Fitting a minibinder to a Fusarium SSCRP protein

The surface that the binder covered on this target, an SSCRP protein from Fusarium, was mostly a stretch of beta strands, with a helix to one side. Valines, leucines and isoleucines lay along the strands, with acidic side chains among and beside them. The binder was a helical miniprotein of 93 residues.

Target sequence: MKFTALITSLALASSGLAAAIEKRTYDVVLYTCPVPAGQPPTPEAEMAKAYSYACIHSFGCQHSVAPVLVDREFIGDCLNCPMNIPQATDGCILVPQ

Starting binder sequence: MKKKLKELEKLFNKSEDDLLEIIEEVFSNFTSEKIKLFLSDKTQLETSKVRKKFVKKLKKKFPGLFETREIKIHFMQKVFKKVIEFLKKKAKQ

Here is the predicted structure of the unmutated complex.
Amino acid sequence: MKFTALITSLALASSGLAAAIEKRTYDVVLYTCPVPAGQPPTPEAEMAKAYSYACIHSFGCQHSVAPVLVDREFIGDCLNCPMNIPQATDGCILVPQ
Amino acid sequence: MKKKLKELEKLFNKSEDDLLEIIEEVFSNFTSEKIKLFLSDKTQLETSKVRKKFVKKLKKKFPGLFETREIKIHFMQKVFKKVIEFLKKKAKQ
Repeated sequence: MKFTALITSLALASSGLAAAIEKRTYDVVLYTCPVPAGQPPTPEAEMAKAYSYACIHSFGCQHSVAPVLVDREFIGDCLNCPMNIPQATDGCILVPQ
Repeated sequence: MKKKLKELEKLFNKSEDDLLEIIEEVFSNFTSEKIKLFLSDKTQLETSKVRKKFVKKLKKKFPGLFETREIKIHFMQKVFKKVIEFLKKKAKQ
């Protein structure tokens, strides 16, 4: 646990107190996903939709930035993420600042 | 690998002006509207194309940053954070 600050965004969002407390977030989180060995890359438009869903709904971030394919690695970003984002799966990596 | 990463980090830090030049070359003509769309999930294909242009230029100038997956991920974190910070600052103009 690199951050010991209270995770008030999840608990306090249900109480309404969160509006009075400034949330600490990671502004930019790198999100990378490898292309599985021996498989063609997912089309970029399809992968951009997957990034949007993962950033916003799986990790609780505010936005996504569509990835680029670099040497069989999709490299993109999630923006304004909670400090305790879940660990990515399927070989994907989240790199907070 | 740790020693090589430290060597590349020294080179990268000394080359900040070259990195900023590439960032400005690709992104300086973005309007506030285009930046807003770029930093959202609404212009996904155009976003990928612009990133691809940027990565191509970055790879030409700094090929060592793409040598291994660990090195690539480490430096792409730093680079894309700078890009997004540049764009957010520009959007306020």

Every structure and binding outcome here came from computation, and none was tested by experiment. A script chose the mutations, always in the binder, and each mutant was built from and compared with the best design so far, the incumbent.

We began with Arg51Lys, in the binder's third helix. The arginine lay against the target's Val65 and Val68, hydrogen-bonded to the Ala66 backbone and formed a salt bridge with Asp77. The prediction flagged a possible affinity gain, and this mutant became the incumbent. Lysine kept the Ala66 and Val68 contacts but gave up the others. Meanwhile, in the preceding binder loop, Ser40 and Thr43 found hydrogen bonds to the backbone of the target's Ala66 and Glu44. The smaller side chain may have let that loop settle.

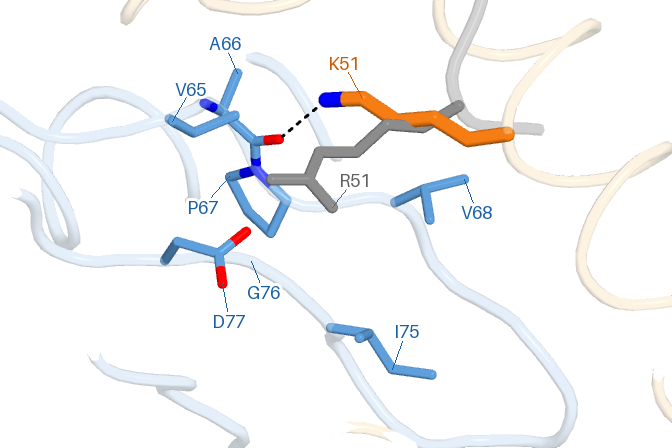
Arg51Lys near the target's Val65, Ala66, Val68 and Asp77, with the old side chain gray, the new one orange and target residues blue. The close-ups each come from a single predicted structure, whose polar contacts are dashed; the description keeps to bonds found in a majority of the models.

Next came Ser40Thr + Ile73Asn. Ser40 made a backbone-to-backbone bond with the target's Ala66, while Ile73, in the fifth helix, grazed its Leu30, Thr32, Ile93 and Val95. With both present, the binder's hold was predicted to loosen sharply. Asn73 rested on the target's Leu30, and Thr40 exchanged the Ala66 bond for contact with His63, while binder Thr43 let go of Glu44. A displaced loop was a plausible cause, though the two mutations could not be separated.

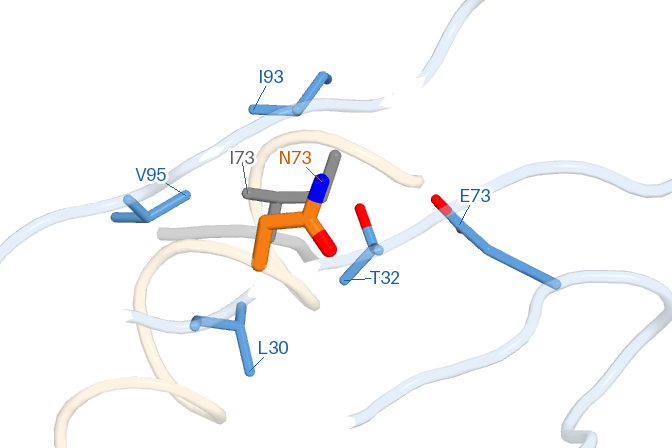
Ile73Asn beside the target's Leu30, Thr32, Ile93 and Val95.

Leu39Phe + Asp41Gln altered two residues that met the target's His63, the leucine through a backbone hydrogen bond and the aspartate by packing. In their presence, modelled binding appeared greatly diminished. No reliable pose emerged, so crowding by either larger side chain remained a guess.

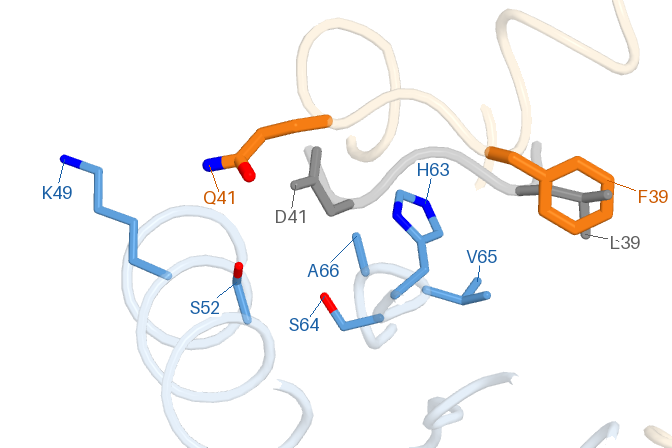
Leu39Phe + Asp41Gln laid onto the earlier design's pose, near the target's Ser52, His63, Ser64 and Val65.

Lys81His replaced a fifth-helix lysine that only brushed the target's last residue, Gln97. Probably, the model said, it left the binder binding less tightly. Histidine settled against Gln97, and binder Asp41 gained a hydrogen bond to the target's Ser52, so the contacts did not explain the loss.

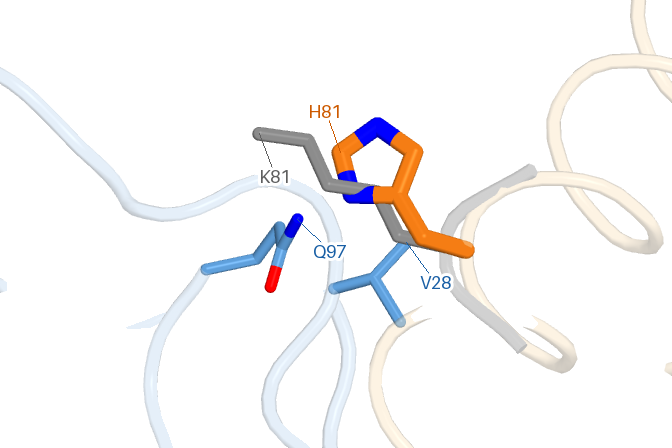
Lys81His beside the target's Val28 and Gln97.

That brought us to Lys52Arg, in the third helix, where lysine formed a salt bridge with the target's Glu44 and leaned on Val68. It badly hurt predicted binding. Arginine kept both contacts, but the binder's Ser40 and Thr43 lost their bonds to the target. The cost seemed to lie in the loop.

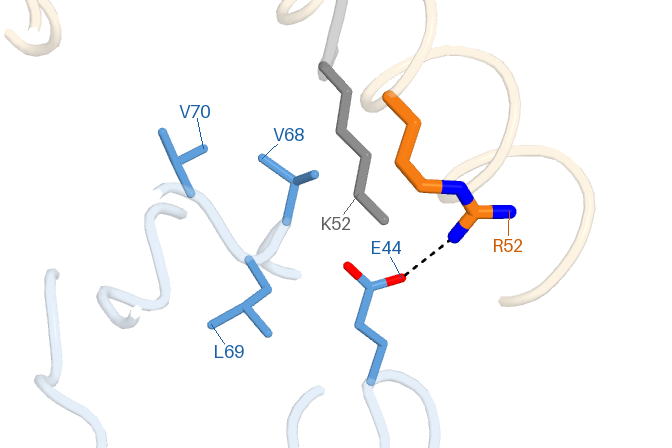
Lys52Arg with the target's Glu44, Val68, Leu69 and Val70.

Lys52Arg + Ile73Asn combined two mutations we had already met, replacing the lysine paired with the target's Glu44 and the isoleucine that skimmed its strands. The prediction flagged a possible affinity gain, and both entered the incumbent. Arg52 kept the lysine's contacts, this time without the loop losses. Asn73 touched the target's Leu30 and hydrogen-bonded to Thr32, as binder Arg69 now did too, and binder Lys72 formed a salt bridge with the target's Glu73. Asparagine thus rescued the arginine mutant, perhaps because a small polar group beside Thr32 helped seat the fifth helix.

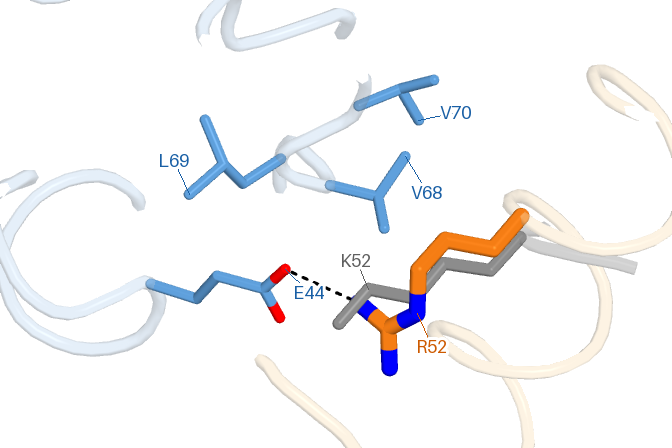
Lys52Arg, one mutation of the pair, with the target's Glu44, Val68 and Val70.

Then came Leu39Thr + Arg52His. Leu39 now lightly touched the target's Ser64 and Val65, and Arg52 held Glu44 and Val68. Given these mutations, the hold was expected to loosen greatly. The model found no dependable pose. Histidine, shorter and mostly neutral, would be a poor partner for Glu44, but threonine could have shared the blame.

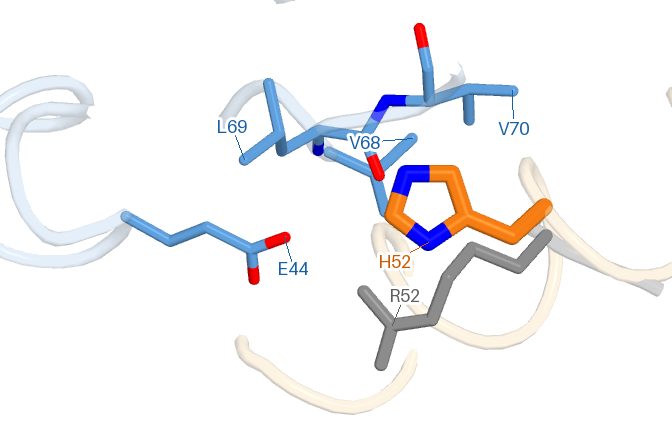
Arg52His laid onto the earlier design's pose, near the target's Glu44 and Val68.

Asp41Glu + Gln77Asn lengthened one side chain and shortened another. Asp41 had only glancing contacts around the target's Ser52 and Ala66. Gln77, in the fifth helix, hydrogen-bonded to the backbone of the target's Val28 and Pro96 and nestled among Leu30, Val95 and Gln97. With the pair in place, computed binding appeared much diminished. Glu41 bonded to the target's Ser52, and Asn77 bonded to the Val95 backbone instead of the glutamine's partners. Asparagine may have been too short, though it was not tested alone.

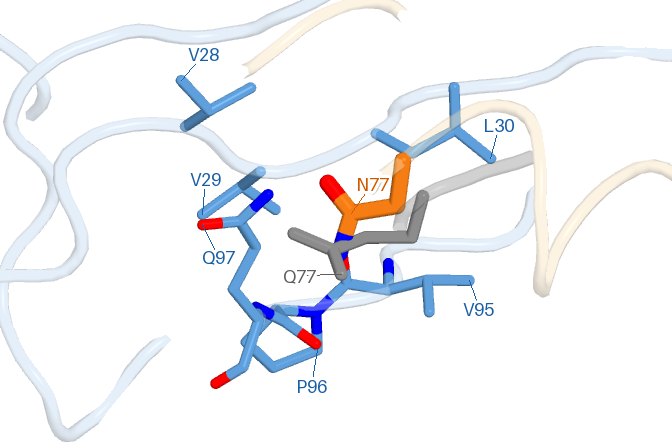
Gln77Asn among the target's Val28, Leu30, Val95, Pro96 and Gln97.

Gln77Leu swapped that same backbone-bonding amide for a hydrocarbon. By the prediction, it probably left the binder binding far less tightly. Leucine packed broadly, against the target's Val28 through Leu30 and Val95 through Gln97, but could make no side-chain hydrogen bonds. However greasy the site looked, its backbone groups apparently needed a polar partner.

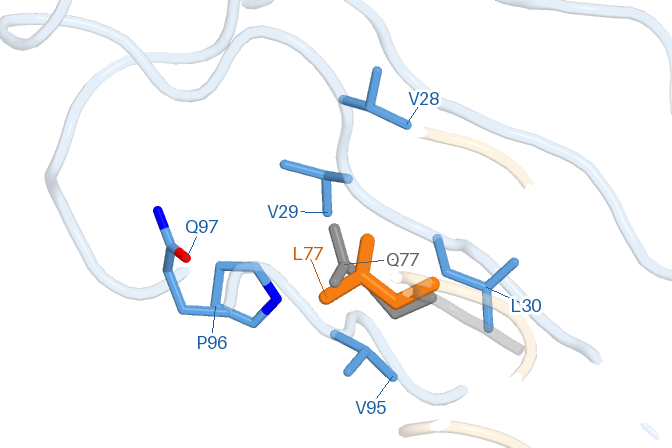
Gln77Leu among the target's Val28, Val29, Leu30, Val95, Pro96 and Gln97.

We turned to Lys59Arg, at a third-helix lysine that formed a salt bridge with the target's Asp71. It severely hurt modelled binding. No trustworthy pose remained to show why, but preserving the positive charge was evidently not enough.

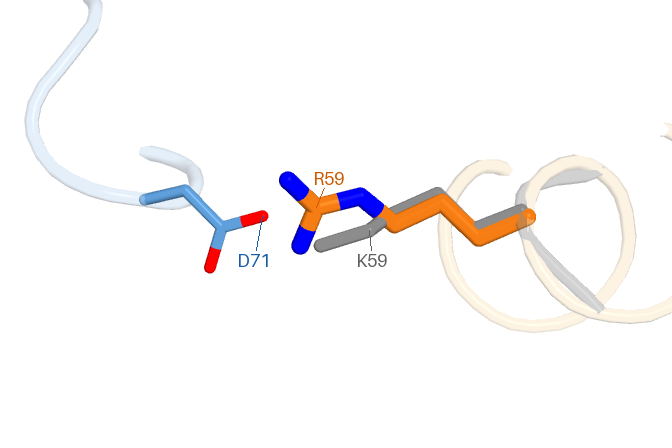
Lys59Arg laid onto the earlier design's pose, beside the target's Asp71.

Gln44Ala trimmed a binder loop residue that had no lasting contact with the target. The prediction flagged a possible large affinity loss. Alanine made no steady contact either, but the pose shifted, and the binder's Ser40 and Thr43 lost their bonds to the target. Glutamine may have helped shape the loop.

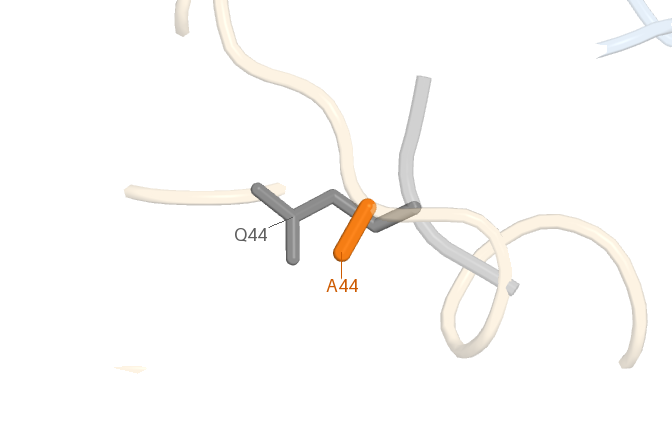
Gln44Ala, with the old binder laid onto the new pose and no target residue near enough to draw.

Lys42Asn, in the same loop, replaced a lysine that just reached the target's Ala66. With it present, the hold was predicted to loosen considerably. Asparagine brushed the target's Ala48, and binder Thr43 moved from Glu44 to Lys49, while the bond from binder Ser40 to Ala66 vanished. The loop seemed to have settled differently, and its new packing did not compensate.

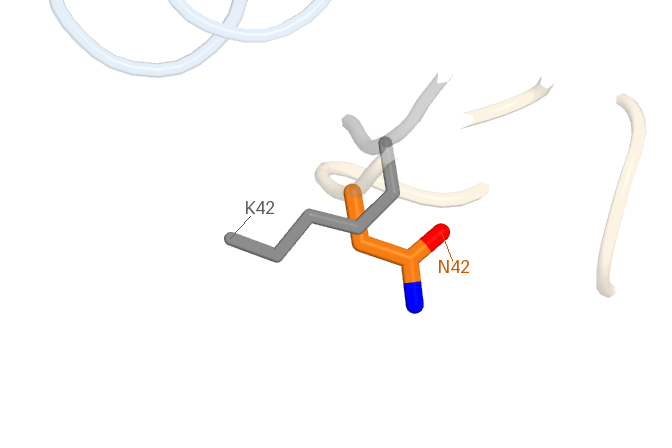
Lys42Asn, with the old binder laid onto the new pose and no target residue within drawing range.

Arg52Gln + Lys81Ala removed two positive charges, the arginine paired with the target's Glu44 and the lysine now resting on its Val28. In their presence, predicted binding appeared greatly diminished. No convincing pose was found. Losing the salt bridge was a reasonable explanation, but so was losing the packing on Val28.

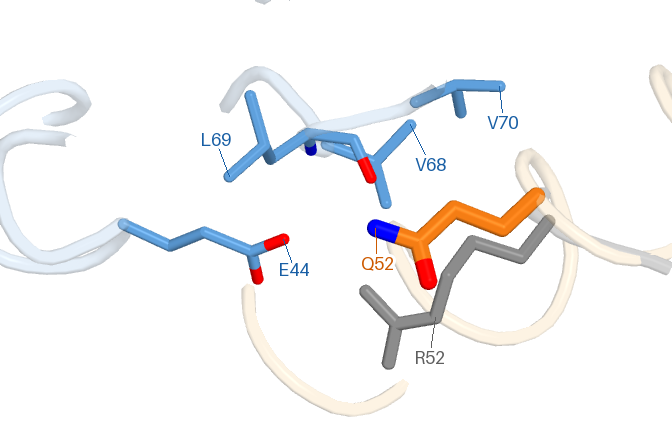
Arg52Gln laid onto the earlier design's pose, near the target's Glu44, Val68 and Val70.

Lys88Arg lay toward the end of the fifth helix, where lysine made no consistent contact with the target. Probably, according to the model, it left the binder binding more tightly, and it joined the incumbent. Arginine just reached the target's Asp27, Leu79 and Asn80, while the binder's Leu39 and Asp41 regained contact with His63. Attraction to Asp27 may have helped, though such faint contacts explained little.

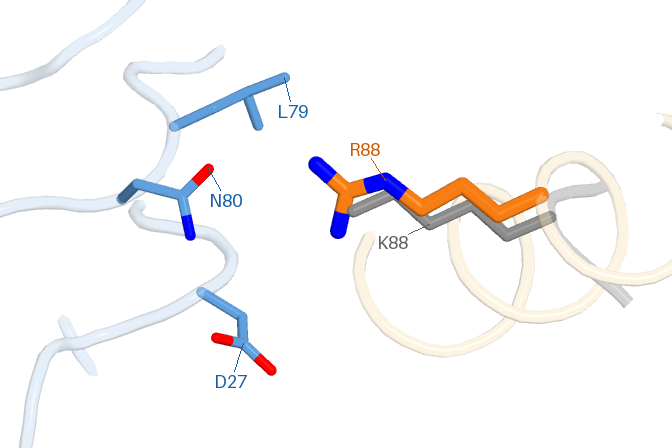
Lys88Arg near the target's Asp27, Leu79 and Asn80.

Our next subject was Ser40Leu, at the loop serine whose backbone bonded to the target's Ala66. It greatly hurt predicted binding. The model could not place the binder with confidence. Together with the earlier threonine mutant, this suggested that the position tolerated little extra bulk.

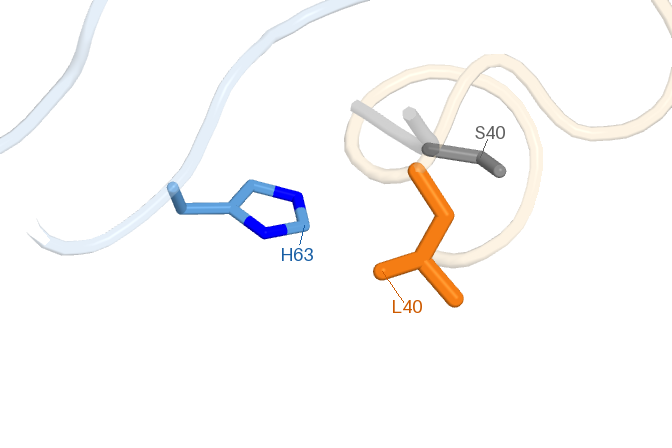
Ser40Leu laid onto the earlier design's pose, beside the target's His63.

Thr43Ile changed the loop threonine that bonded to the backbone of the target's Glu44 and lay against Glu44 and Ala45. The prediction flagged a possible steep affinity loss. Isoleucine found no stable contact, and binder residues 39 to 41 released the target's His63 and Ala66. It seemed to fit poorly against the target's helix, unsettling the loop.

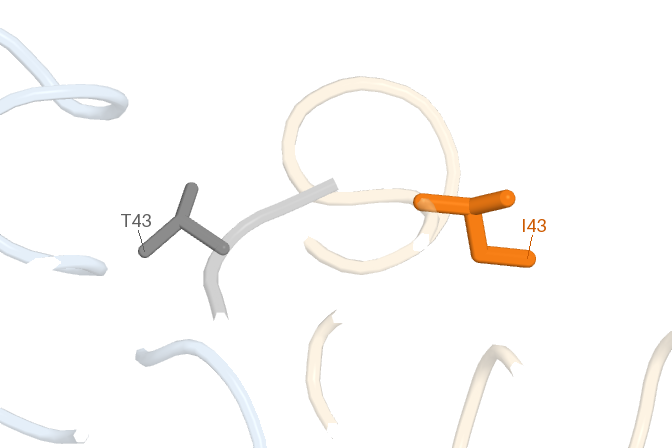
Thr43Ile, with the old binder laid onto the new pose and no target residue close enough to show.

Gln77Arg returned to the glutamine that bonded to the target's Val28 backbone and packed between Leu30 and the chain's end. With arginine there, the hold was expected to loosen sharply. It still touched the target's Leu30, Val95 and Gln97, but the Val28 bond was gone, as were the binder's His63 contacts. Polarity alone apparently could not replace glutamine's length and geometry.

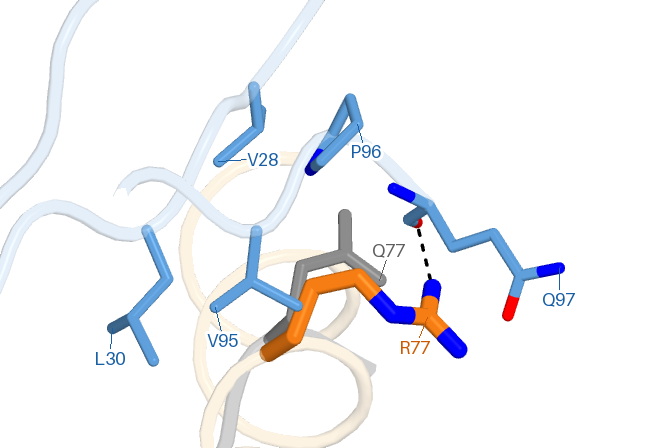
Gln77Arg among the target's Val28, Leu30, Val95, Pro96 and Gln97.

Thr43Phe put an aromatic ring in place of the threonine that met the target's Glu44 and Ala45. In its presence, computed binding appeared essentially unaffected, and the incumbent stayed. Phenylalanine lost the hydrogen bond but, unlike isoleucine, still packed on both residues, while binder Asp41 bonded to the target's Ser52. Staying against this helix may have mattered more than threonine's own bond.

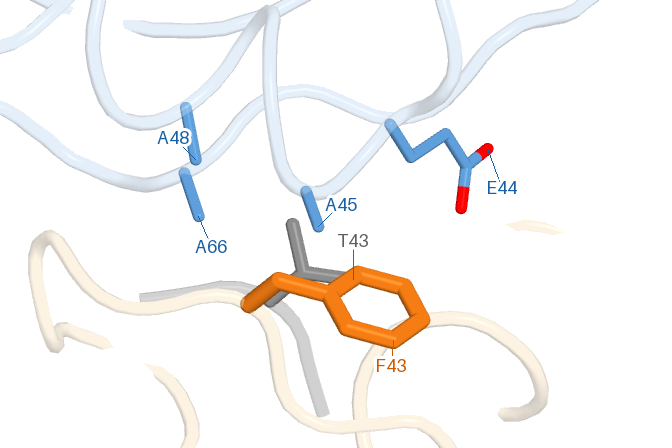
Thr43Phe beside the target's Glu44, Ala45, Ala48 and Ala66.

Gln77Pro again replaced the glutamine bonded to the target's Val28. It probably left the binder binding far less tightly, the model said. Proline kept contact with the target's Leu30, Val95 and Gln97, but the Val28 bond and the contacts with His63 and Ala66 disappeared. Like every replacement here it missed Val28's backbone, and it may also have strained the helix.

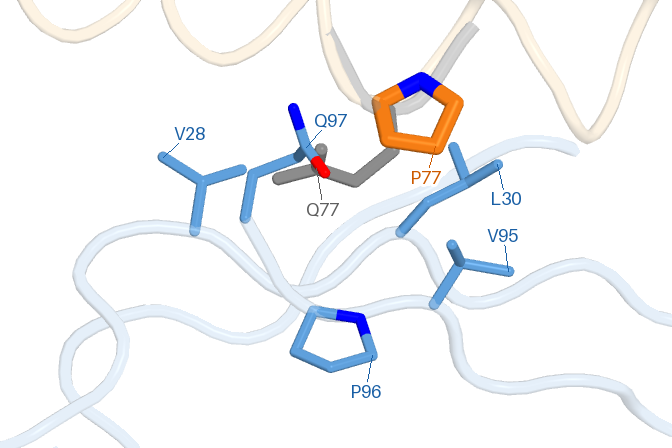
Gln77Pro among the target's Val28, Leu30, Val95, Pro96 and Gln97.

The best design overall carried Arg51Lys + Lys52Arg + Ile73Asn + Lys88Arg. Its modelled interface was confident, and its predicted binding was far better than that of the starting design.

Final binder sequence: MKKKLKELEKLFNKSEDDLLEIIEEVFSNFTSEKIKLFLSDKTQLETSKVKRKFVKKLKKKFPGLFETREIKNHFMQKVFKKVIEFLRKKAKQ

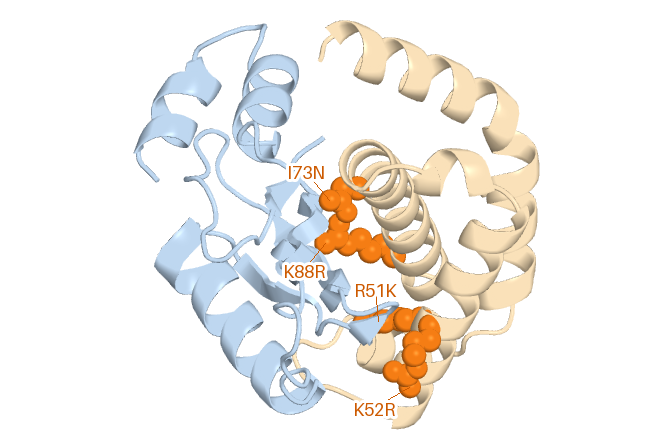
The whole final complex, with the target pale blue, the binder pale orange and side chains that differ from the start as orange spheres.

So what did this target want? The predictions favored positive side chains facing its acids: binder Arg52 at Glu44, Lys59 at Asp71, and Arg69 and Lys72 at Glu73. They favored lysine at binder position 51 and arginine at 88, but arginine at 52 only alongside the small, polar Asn73. The binder's Val55, Met76, Phe80 and Ile84, none of them varied, supplied hydrophobic cover for the target's Val70, Leu30, Ile75 and Val28. Within that patch, the predictions favored glutamine at binder position 77, reaching the target's Val28 backbone.

They also favored a binder loop lying close to the target's His63, Ala66 and Glu44, with a small serine at 40, threonine or phenylalanine at 43, and Lys42 and Gln44 left alone. The things to avoid were trading a backbone hydrogen bond at position 77 for more packing, treating lysine and arginine as interchangeable, and assuming that a loop residue with little target contact was free to change.